Designing a minibinder for an HNH nuclease domain-containing protein

How can a small protein grip a surface where oily side chains lie among charged and polar ones? It must shield the former from water without leaving the latter short of partners. Here that surface is a largely helical site on an HNH nuclease domain-containing protein from Gammaproteobacteria, and the binder is a 67-residue minibinder built from β-strands.

Target sequence: MKITNEQIQETYIQGKRVHSNEISLKEASNIIAEATGMKEGSAHVYVNTFIKIMLGTGYKRTINSYGVDYYLKNIKKDFDIEILLTAIASIKKHLEYYEGVGKSSQPKIHNILKKYTQEMALSPIFNEISNNLRSQTLLSSLDSSETRKSRLKVAVKKPQELEVITKVYIRNPDVVAETLNRANGICEKCNHPAPFKRAKDNTPYLEVHHKIHLANGGYDTIENTLALCPNCHRELHYGSENT

Starting binder: RRYEYQSPTFRMVGEETITRDDDGNVVVTIPFELTRNDDPDPANAVPFKFIITYDKDDGSETRALEF

Co-folded model of the target and the binder:
């Protein structure tokens, strides 16, 4: 008997409850079977697949193309772009597995992924990344001055604003303060005095840098910091030599 | 060092590249990694790319994500 669209819709509803630890996979499978007549084994496969999709984990059992589209459509609506990216990564892993062990392609699922990835590429977060990309200045510089000046004649003079929700690491102020105290106004890379003082409190201007970035698992500790002058700090991030 | 976009879930990795496709368009490729919700180990991160294509004739921009 064919799995119906209504049965798949119920697997999404109950799958969200499993994802949030409200109910177990077994409980969800039973609820779906009782509510929709879906075989309990099939309900288990769909809910388990949904959980793997939400986690970015590859899965082996193929669910139908309607199910893939329904899950992605509702994940986009119910969750944020980062969860949608995770879901697409899971389905991509499935395609690689399926096509690696099988000899056939899944063109409907490829087209579904293309639709969602194209839409996501236009989202505010990727729009901000594109607009702030350092390479845009390089691309502009490849044109002639005449071409650039022609564009500038008609360009909007006031910059556009974009609101982007992003996550940042909250730094411990005691780490910042102790790092600056340790440095005593001297850059810890070049050993020169700070080039100027902060207007706010007349203290030497140094910037606290994490040797191992917090995003890469570095700890927010004084052992993982340097107090740097702006030149050394900028050189570390943008200079021609890697450190 | 380049502009660094960071989040708990995904971040830029490596350097952007600039190439030309078969039609002569300029293609900027930006590598990212996606951190799994259940496994924060960087060795298990999932790569994807943000791809920006500039039309060779009118400079119009198209965008894609590639996993």
């Amino acid at each position: 008997m064919k799995i119906t669209n209504e049965q798949i819709q119920e697997t999404y509803i109950q799958g969200k409850r499993v994802h949030s630890n409200e109910i177990s996979l077994k409980e969800a499978s039973n609820i779906i079977a009782e509510a929709t007549g879906m075989k309990e084994g099939s309900a288990h496969v769909y809910v388990n697949t949904f959980i793997k999709i939400m986690l970015g984990t590859g899965y082996k059992r193929t669910i139908n193309s309607y199910g893939v589209d329904y899950y992605l459509k509702n994940i986009k609506k119910d969750f944020d772009i980062e969860i949608l990216l995770t879901a697409i990564a899971s389905i991509k892993k499935h395609l690689e597995y399926y096509e690696g062990v099988g000899k056939s392609s899944q063109p409907k699922i490829h087209n579904i992924l293309k639709k969602y990835t194209q839409e996501m590429a236009l989202s505010p977060i990727f729009n901000e990344i594109s607009n702030n990309l350092r390479s845009q200045t390089l691309l502009s510089s490849l044109d002639s001055s005449e071409t650039r000046k022609s564009r500038l004649k008609v360009a909007v003079k006031k910059p556009q604003e974009l609101e982007v929700i992003t996550k940042v690491y909250i730094r411990n102020p005691d780490v910042v303060a102790e790092t600056l105290n340790r440095a005593n106004g001297i850059c810890e890379k070049c050993n020169h005095p700070a080039p100027f003082k902060r207007a706010k409190d007349n203290t030497p201007y140094l910037e606290v840098h994490h040797k191992i970035h917090l995003a890469n698992g570095g700890y927010d500790t004084i052992e993982n910091t340097l107090a740097l002058c702006p030149n050394c700090h900028r050189e570390l991030h943008y200079g021609s030599e890697n450190t | 060092r380049r502009y660094e976009y960071q989040s708990p879930t995904f971040r830029m990795v490596g350097e952007e590249t600039i190439t030309r496709d078969d039609d002569g368009n300029v293609v900027v490729t930006i590598p990212f990694e996606l951190t799994r919700n259940d496994d924060p180990d960087p060795a298990n991160a999932v790569p994807f790319k943000f791809i920006i294509t500039y039309d060779k004739d009118d400079g119009s921009e198209t965008r894609a994500l590639e996993f």

Every structure and every change in binding below is computed, not measured. Swaps are always made in the binder, and each variant is compared with the reference, the best design so far, which is initially the starting binder.

1. Problem: Is predicted binding to the target enhanced by the Tyr3→Phe + Tyr5→Phe + Asp23→Gly variant? Solution: No, it is greatly diminished. In the reference's first strand, Tyr3 lies against the target's Arg134 and Tyr5 against its Ile129, while Asp23 sits in a loop with no lasting contact. The swaps remove two hydroxyls and a charge, but the variant cannot be placed reliably, and no single swap can be blamed.

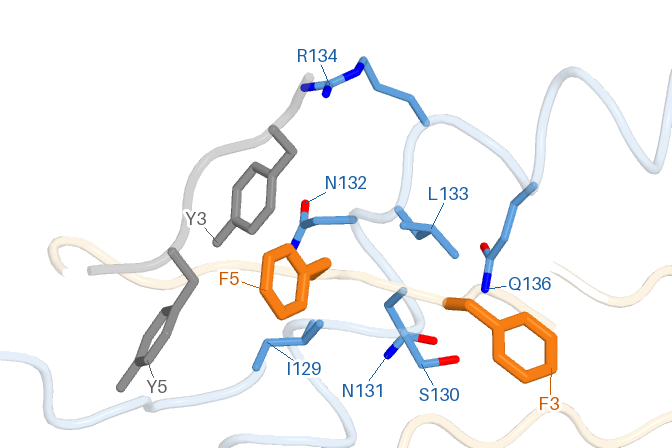
Tyr5→Phe and Tyr3→Phe laid onto the earlier pose near target Ile129 and Arg134, with old side chains gray, new ones orange and target residues blue. In every panel, a dashed line is a polar contact in that particular model; the description keeps to bonds found in a majority of the models.

2. Problem: How does Tyr5→Phe alone affect recognition of the target? Solution: Predicted recognition suffers badly, and the binder's position becomes uncertain. Phenylalanine keeps the ring that meets the target's Ile129, and the lost hydroxyl has no evident hydrogen-bond partner on the target, so the contacts do not explain the drop.

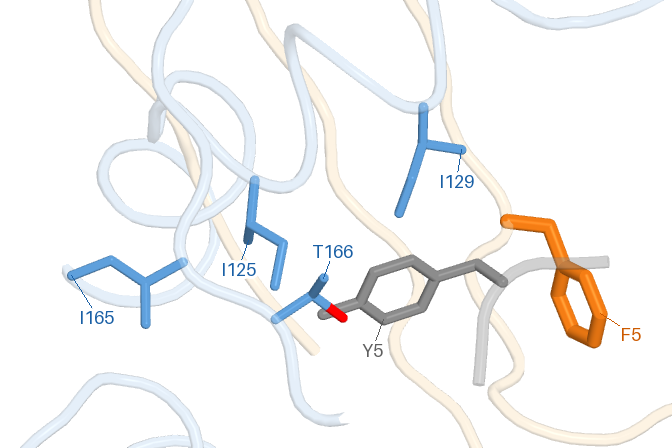
Tyr5→Phe laid onto the earlier pose, with target Ile125 and Ile129.

3. Problem: Does the Ile30→Ser variant bind more tightly than the reference? Solution: No, predicted binding is essentially unchanged. Ile30, in the third strand, rests on the target's Leu133, whereas the small, polar serine only grazes its Ile129. The binder's Glu61 loses a hydrogen bond to target Ser130, but its Arg63 gains one to the backbone of target Ala121, so losses and gains may cancel.

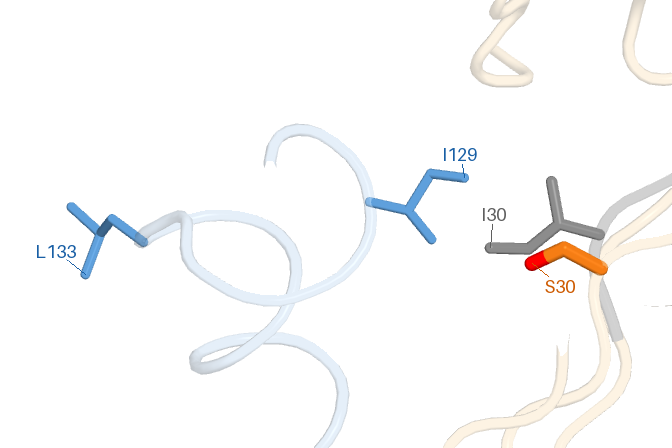
Ile30→Ser with target Ile129 and Leu133.

4. Problem: What is the binding verdict on Arg36→Lys? Solution: Indifferent, with no real change predicted. Arg36, in the third strand, sits near the like charge of the target's Lys93. Lysine instead brushes the target's Leu55 and Thr57, apparently trading one unproductive position for another while keeping the positive charge.

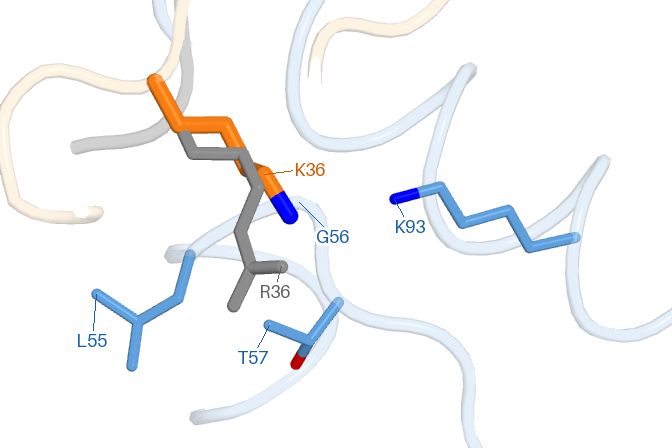
Arg36→Lys with target Leu55, Thr57 and Lys93.

5. Problem: Is the Arg1→Glu + Tyr3→Asp + Phe50→Ser variant better than, worse than or the same as the reference? Solution: Worse in predicted binding, with no dependable pose. In the reference, Arg1 skims the target's Tyr238, Tyr3 meets its Arg134, and Phe50, in the fourth strand, covers its Phe126, Ile129 and Ser130. Serine could hardly cover that mostly oily patch, though the two new acids may also contribute.

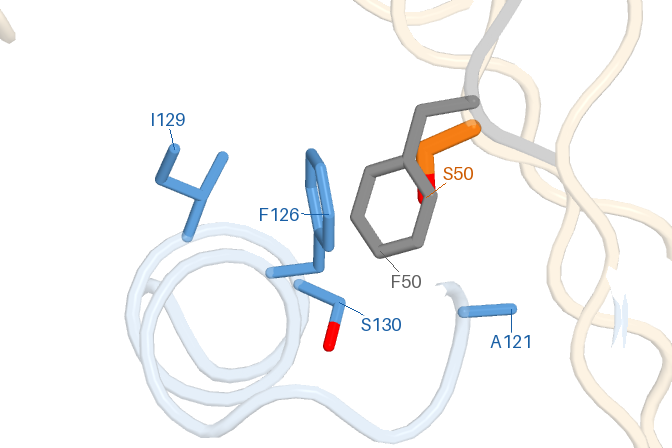
Phe50→Ser with target Phe126, Ile129 and Ser130.

6. Problem: Is Thr9→Arg + Phe50→Ile + Arg63→Phe good or bad news for binding? Solution: Very bad news, as predicted binding falls steeply and the pose is unresolved. The reference's loop residue Thr9 touches the target's Glu82, and its fifth-strand Arg63 lies along target Ala121 and hydrogen-bonds to Asn127. A phenylalanine side chain cannot make that bond, and isoleucine lacks Phe50's broad ring. Either loss might matter, as might the new charge at position 9.

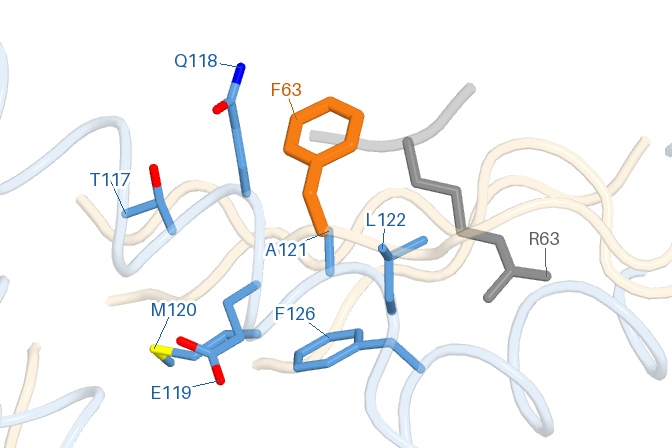
Arg63→Phe laid onto the earlier pose, with target Ala121, Leu122 and Phe126.

7. Problem: Is predicted binding enhanced by the Glu4→Ile variant? Solution: No, it is sharply diminished, and no trustworthy pose emerges. Glu4, in the first strand, has no persistent contact with the target, so the interface offers no explanation for this response to a branched, oily side chain.

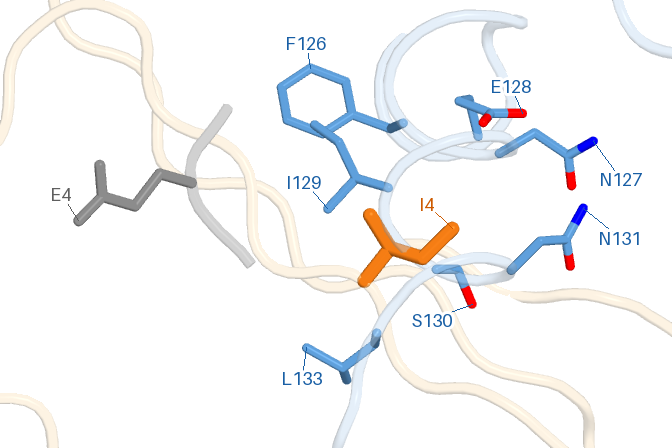
Glu4→Ile laid onto the earlier pose, with target Glu128, Ile129 and Ser130.

8. Problem: What does Phe32→Leu + Phe50→Asn + Phe67→Arg do to recognition? Solution: Predicted recognition suffers severely, leaving the pose in doubt. In the reference, third-strand Phe32 joins Phe50 on the target's Ile129, and the terminal Phe67 nestles among target Leu85, Ile88, Ala89, Lys92 and Thr117. Removing three rings probably strips away much hydrophobic contact, and arginine could also repel Lys92, but these effects cannot be separated.

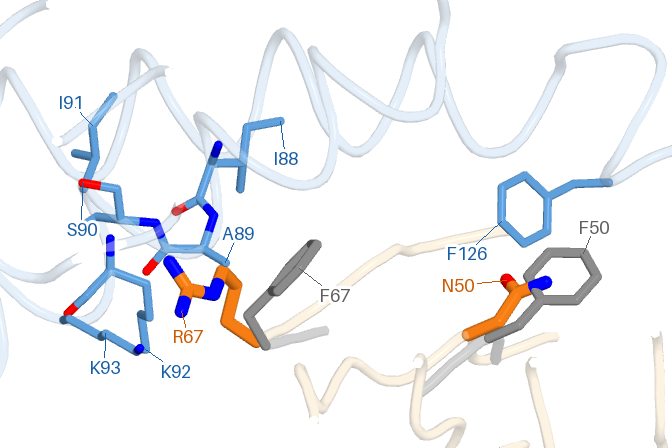
Phe67→Arg and Phe50→Asn laid onto the earlier pose, with target Ile88, Ala89, Lys92 and Phe126.

9. Problem: Does the Tyr3→Val + Leu34→Ala + Phe67→Gly variant bind more tightly than the reference? Solution: No, predicted binding is far weaker, and the binder finds no convincing placement. All three swaps shrink a contacting side chain: Tyr3 at the target's Arg134, third-strand Leu34 at its Leu85 and Thr86, and Phe67 in its hollow beside Ile88. Their combined loss of surface is a plausible cause.

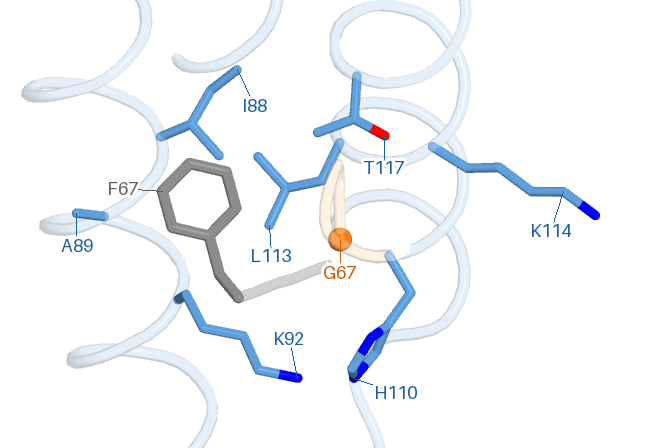
Phe67→Gly laid onto the earlier pose, with target Ile88, Ala89, Lys92 and Thr117.

10. Problem: What is the binding verdict on Glu4→Leu? Solution: Indifferent, with predicted binding about level. Like glutamate, leucine forms no lasting target contact, though the binder's Arg36 now touches target Thr86. Because leucine also removes the charge, charge loss alone cannot account for the isoleucine result in variant 7.

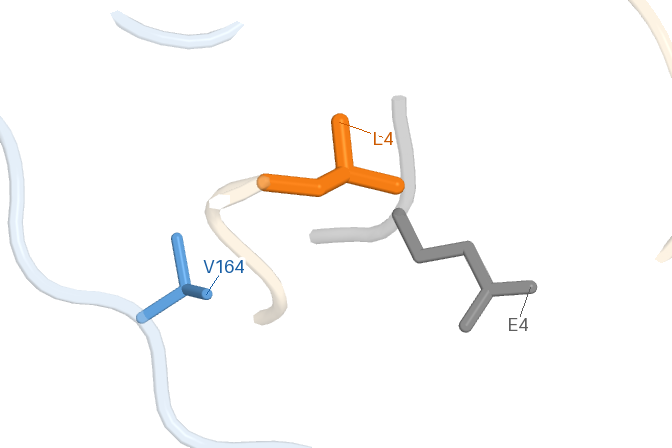
Glu4→Leu with target Val164, the old binder laid onto the new pose.

11. Problem: Is the Pro31→Asp variant better than, worse than or the same as the reference? Solution: Far better in predicted binding, and it becomes the reference. Neither residue at this third-strand position has a steady hold on the target, yet the pose shifts. The binder's Tyr3 gains target Ile129, its Arg36 hydrogen-bonds to the backbone of target Met54, and its Phe10 leaves target Leu85 and Phe126 for Ile81. Proline lacks the backbone NH used in strand pairing, so replacing it may let the sheet settle differently.

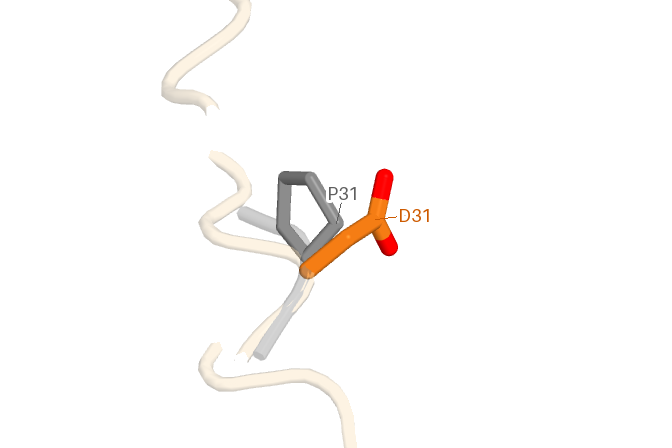
Pro31→Asp, with no target residue close enough to be drawn.

12. Problem: Is Ile30→Val good or bad news for binding? Solution: Bad news, as predicted binding falls. Valine, one carbon shorter, scarcely reaches the target's Leu133, and the pose moves again, breaking the bond from binder Arg36 to target Met54. Serine was tolerated here in the starting binder, so the cost may come from disturbing the new pose more than from size itself.

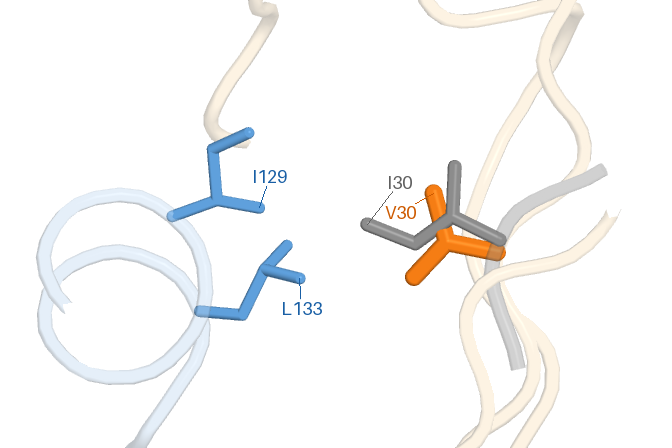
Ile30→Val with target Ile129 and Leu133.

13. Problem: Is predicted binding enhanced by the Tyr5→Phe + Ile30→Val + Glu33→Thr variant? Solution: Yes, it is enhanced, and all three swaps join Asp31 in the reference. As the pose shifts, binder position 5 moves from target Ile125 to Ile129, and position 30 from Leu133 to Ile129. The binder's Arg1 gains a salt bridge with target Glu128, though it also nears the like-charged Arg134. Position 33 makes no stable contact before or after, but threonine generally suits strands. Two of these swaps lowered predicted binding alone, so their effects seem to depend on context, and the credit goes to the combination.

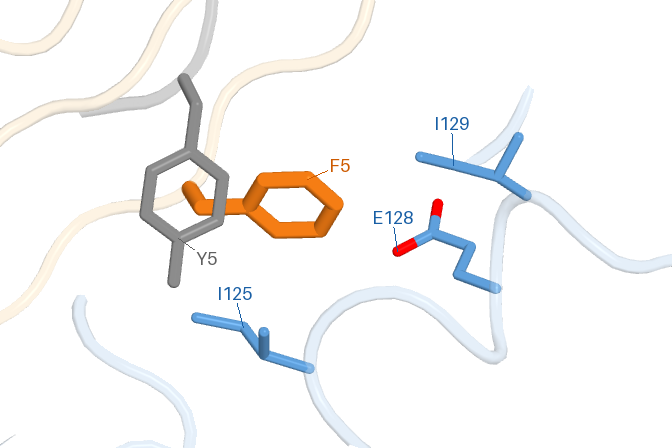
Tyr5→Phe with target Ile125, Glu128 and Ile129.

14. Problem: How does Phe10→Arg + Arg63→Trp + Leu65→Met affect recognition? Solution: Predicted recognition suffers greatly, despite added contacts. Arg10, in the second strand, keeps Phe10's contact with target Glu82 and hydrogen-bonds to Thr86 and the Met54 backbone. Fifth-strand Met65 keeps leucine's hold on target Met120, Ala121 and Phe126 and adds Leu85 and Thr117. Trp63 spreads onto target Phe126 and Ser130 but gives up arginine's hydrogen bonds to Asn127 and the Ala121 backbone, while binder Phe5 loses target Ile129. Those losses may outweigh the gains, though no swap is isolated.

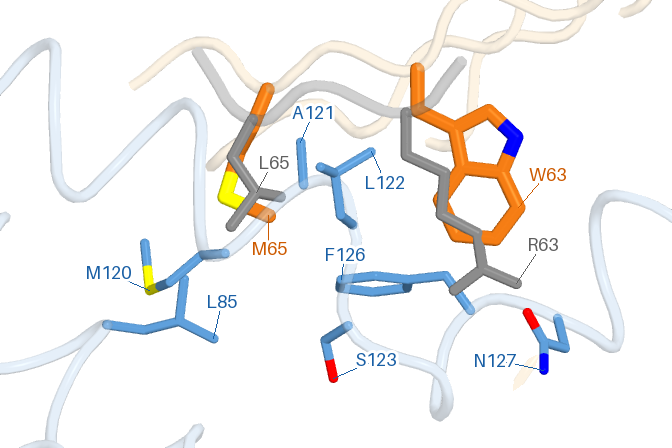
Arg63→Trp and Leu65→Met with target Met120, Ala121, Phe126 and Asn127.

15. Problem: Does the Leu34→Pro + Glu61→Lys + Phe67→Tyr variant bind more tightly than the reference? Solution: No, predicted binding is much weaker. Pro34 abandons leucine's contacts with target Glu82 and Leu85 and may distort its strand. Fifth-strand Lys61 loses glutamate's hydrogen bond to target Ser130. Tyr67 stays in the hollow and bonds to the backbone of target Leu85, but loses the Thr117 contact and a backbone hydrogen bond to Lys92. Any of these could contribute.

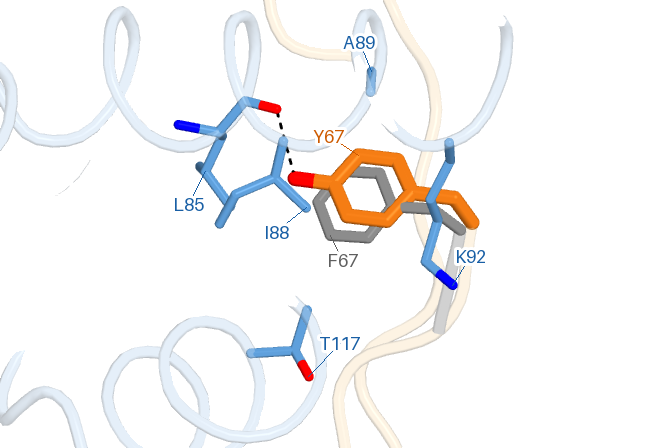
Phe67→Tyr with target Leu85, Ile88, Ala89, Lys92 and Thr117.

The best design overall is variant 13, carrying Tyr5→Phe + Ile30→Val + Pro31→Asp + Glu33→Thr. Its modelled interface is confident, and it is predicted to bind far better than the starting binder.

Final binder: RRYEFQSPTFRMVGEETITRDDDGNVVVTVDFTLTRNDDPDPANAVPFKFIITYDKDDGSETRALEF

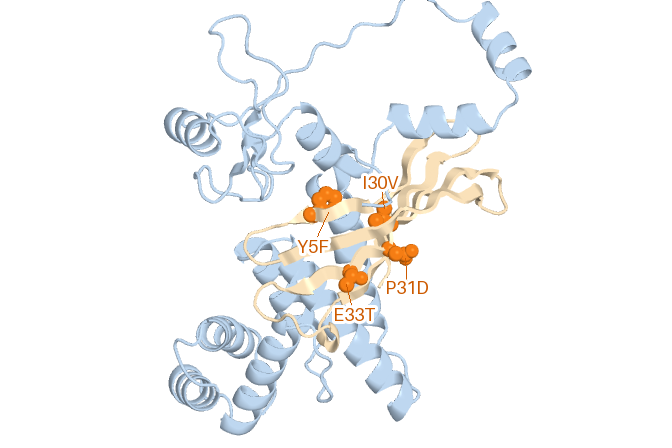
The whole final complex, with the target pale blue, the binder pale orange and side chains that differ from the start as orange spheres.

What does this target want? The predictions favor a broad hydrophobic sheet face. Binder Phe32, Phe48, Phe50 and Leu65 surround target Phe126, while Tyr3, Phe5, Val30, Phe32, Phe50 and Ile52 gather around target Ile129. Binder Leu34 covers target Leu85, and Phe67 fills the hollow by Ile88 and Ala89. The favored polar side chains have specific partners: binder Arg63 with target Asn127 and the Ala121 backbone, Glu61 with Ser130, Arg36 with the Met54 backbone, Arg1 with Glu128, and Glu16 with Arg134. Away from direct contact, aspartate is preferred to proline at binder position 31, the only swap that improves predicted binding alone.

The predictions argue against replacing Phe50, Phe67 or Leu34, or trading Arg63 for an aromatic ring, although each such swap is tried only alongside others. They also disfavor isoleucine at position 4, and support Phe5 and Val30 only in combination with Asp31 and Thr33.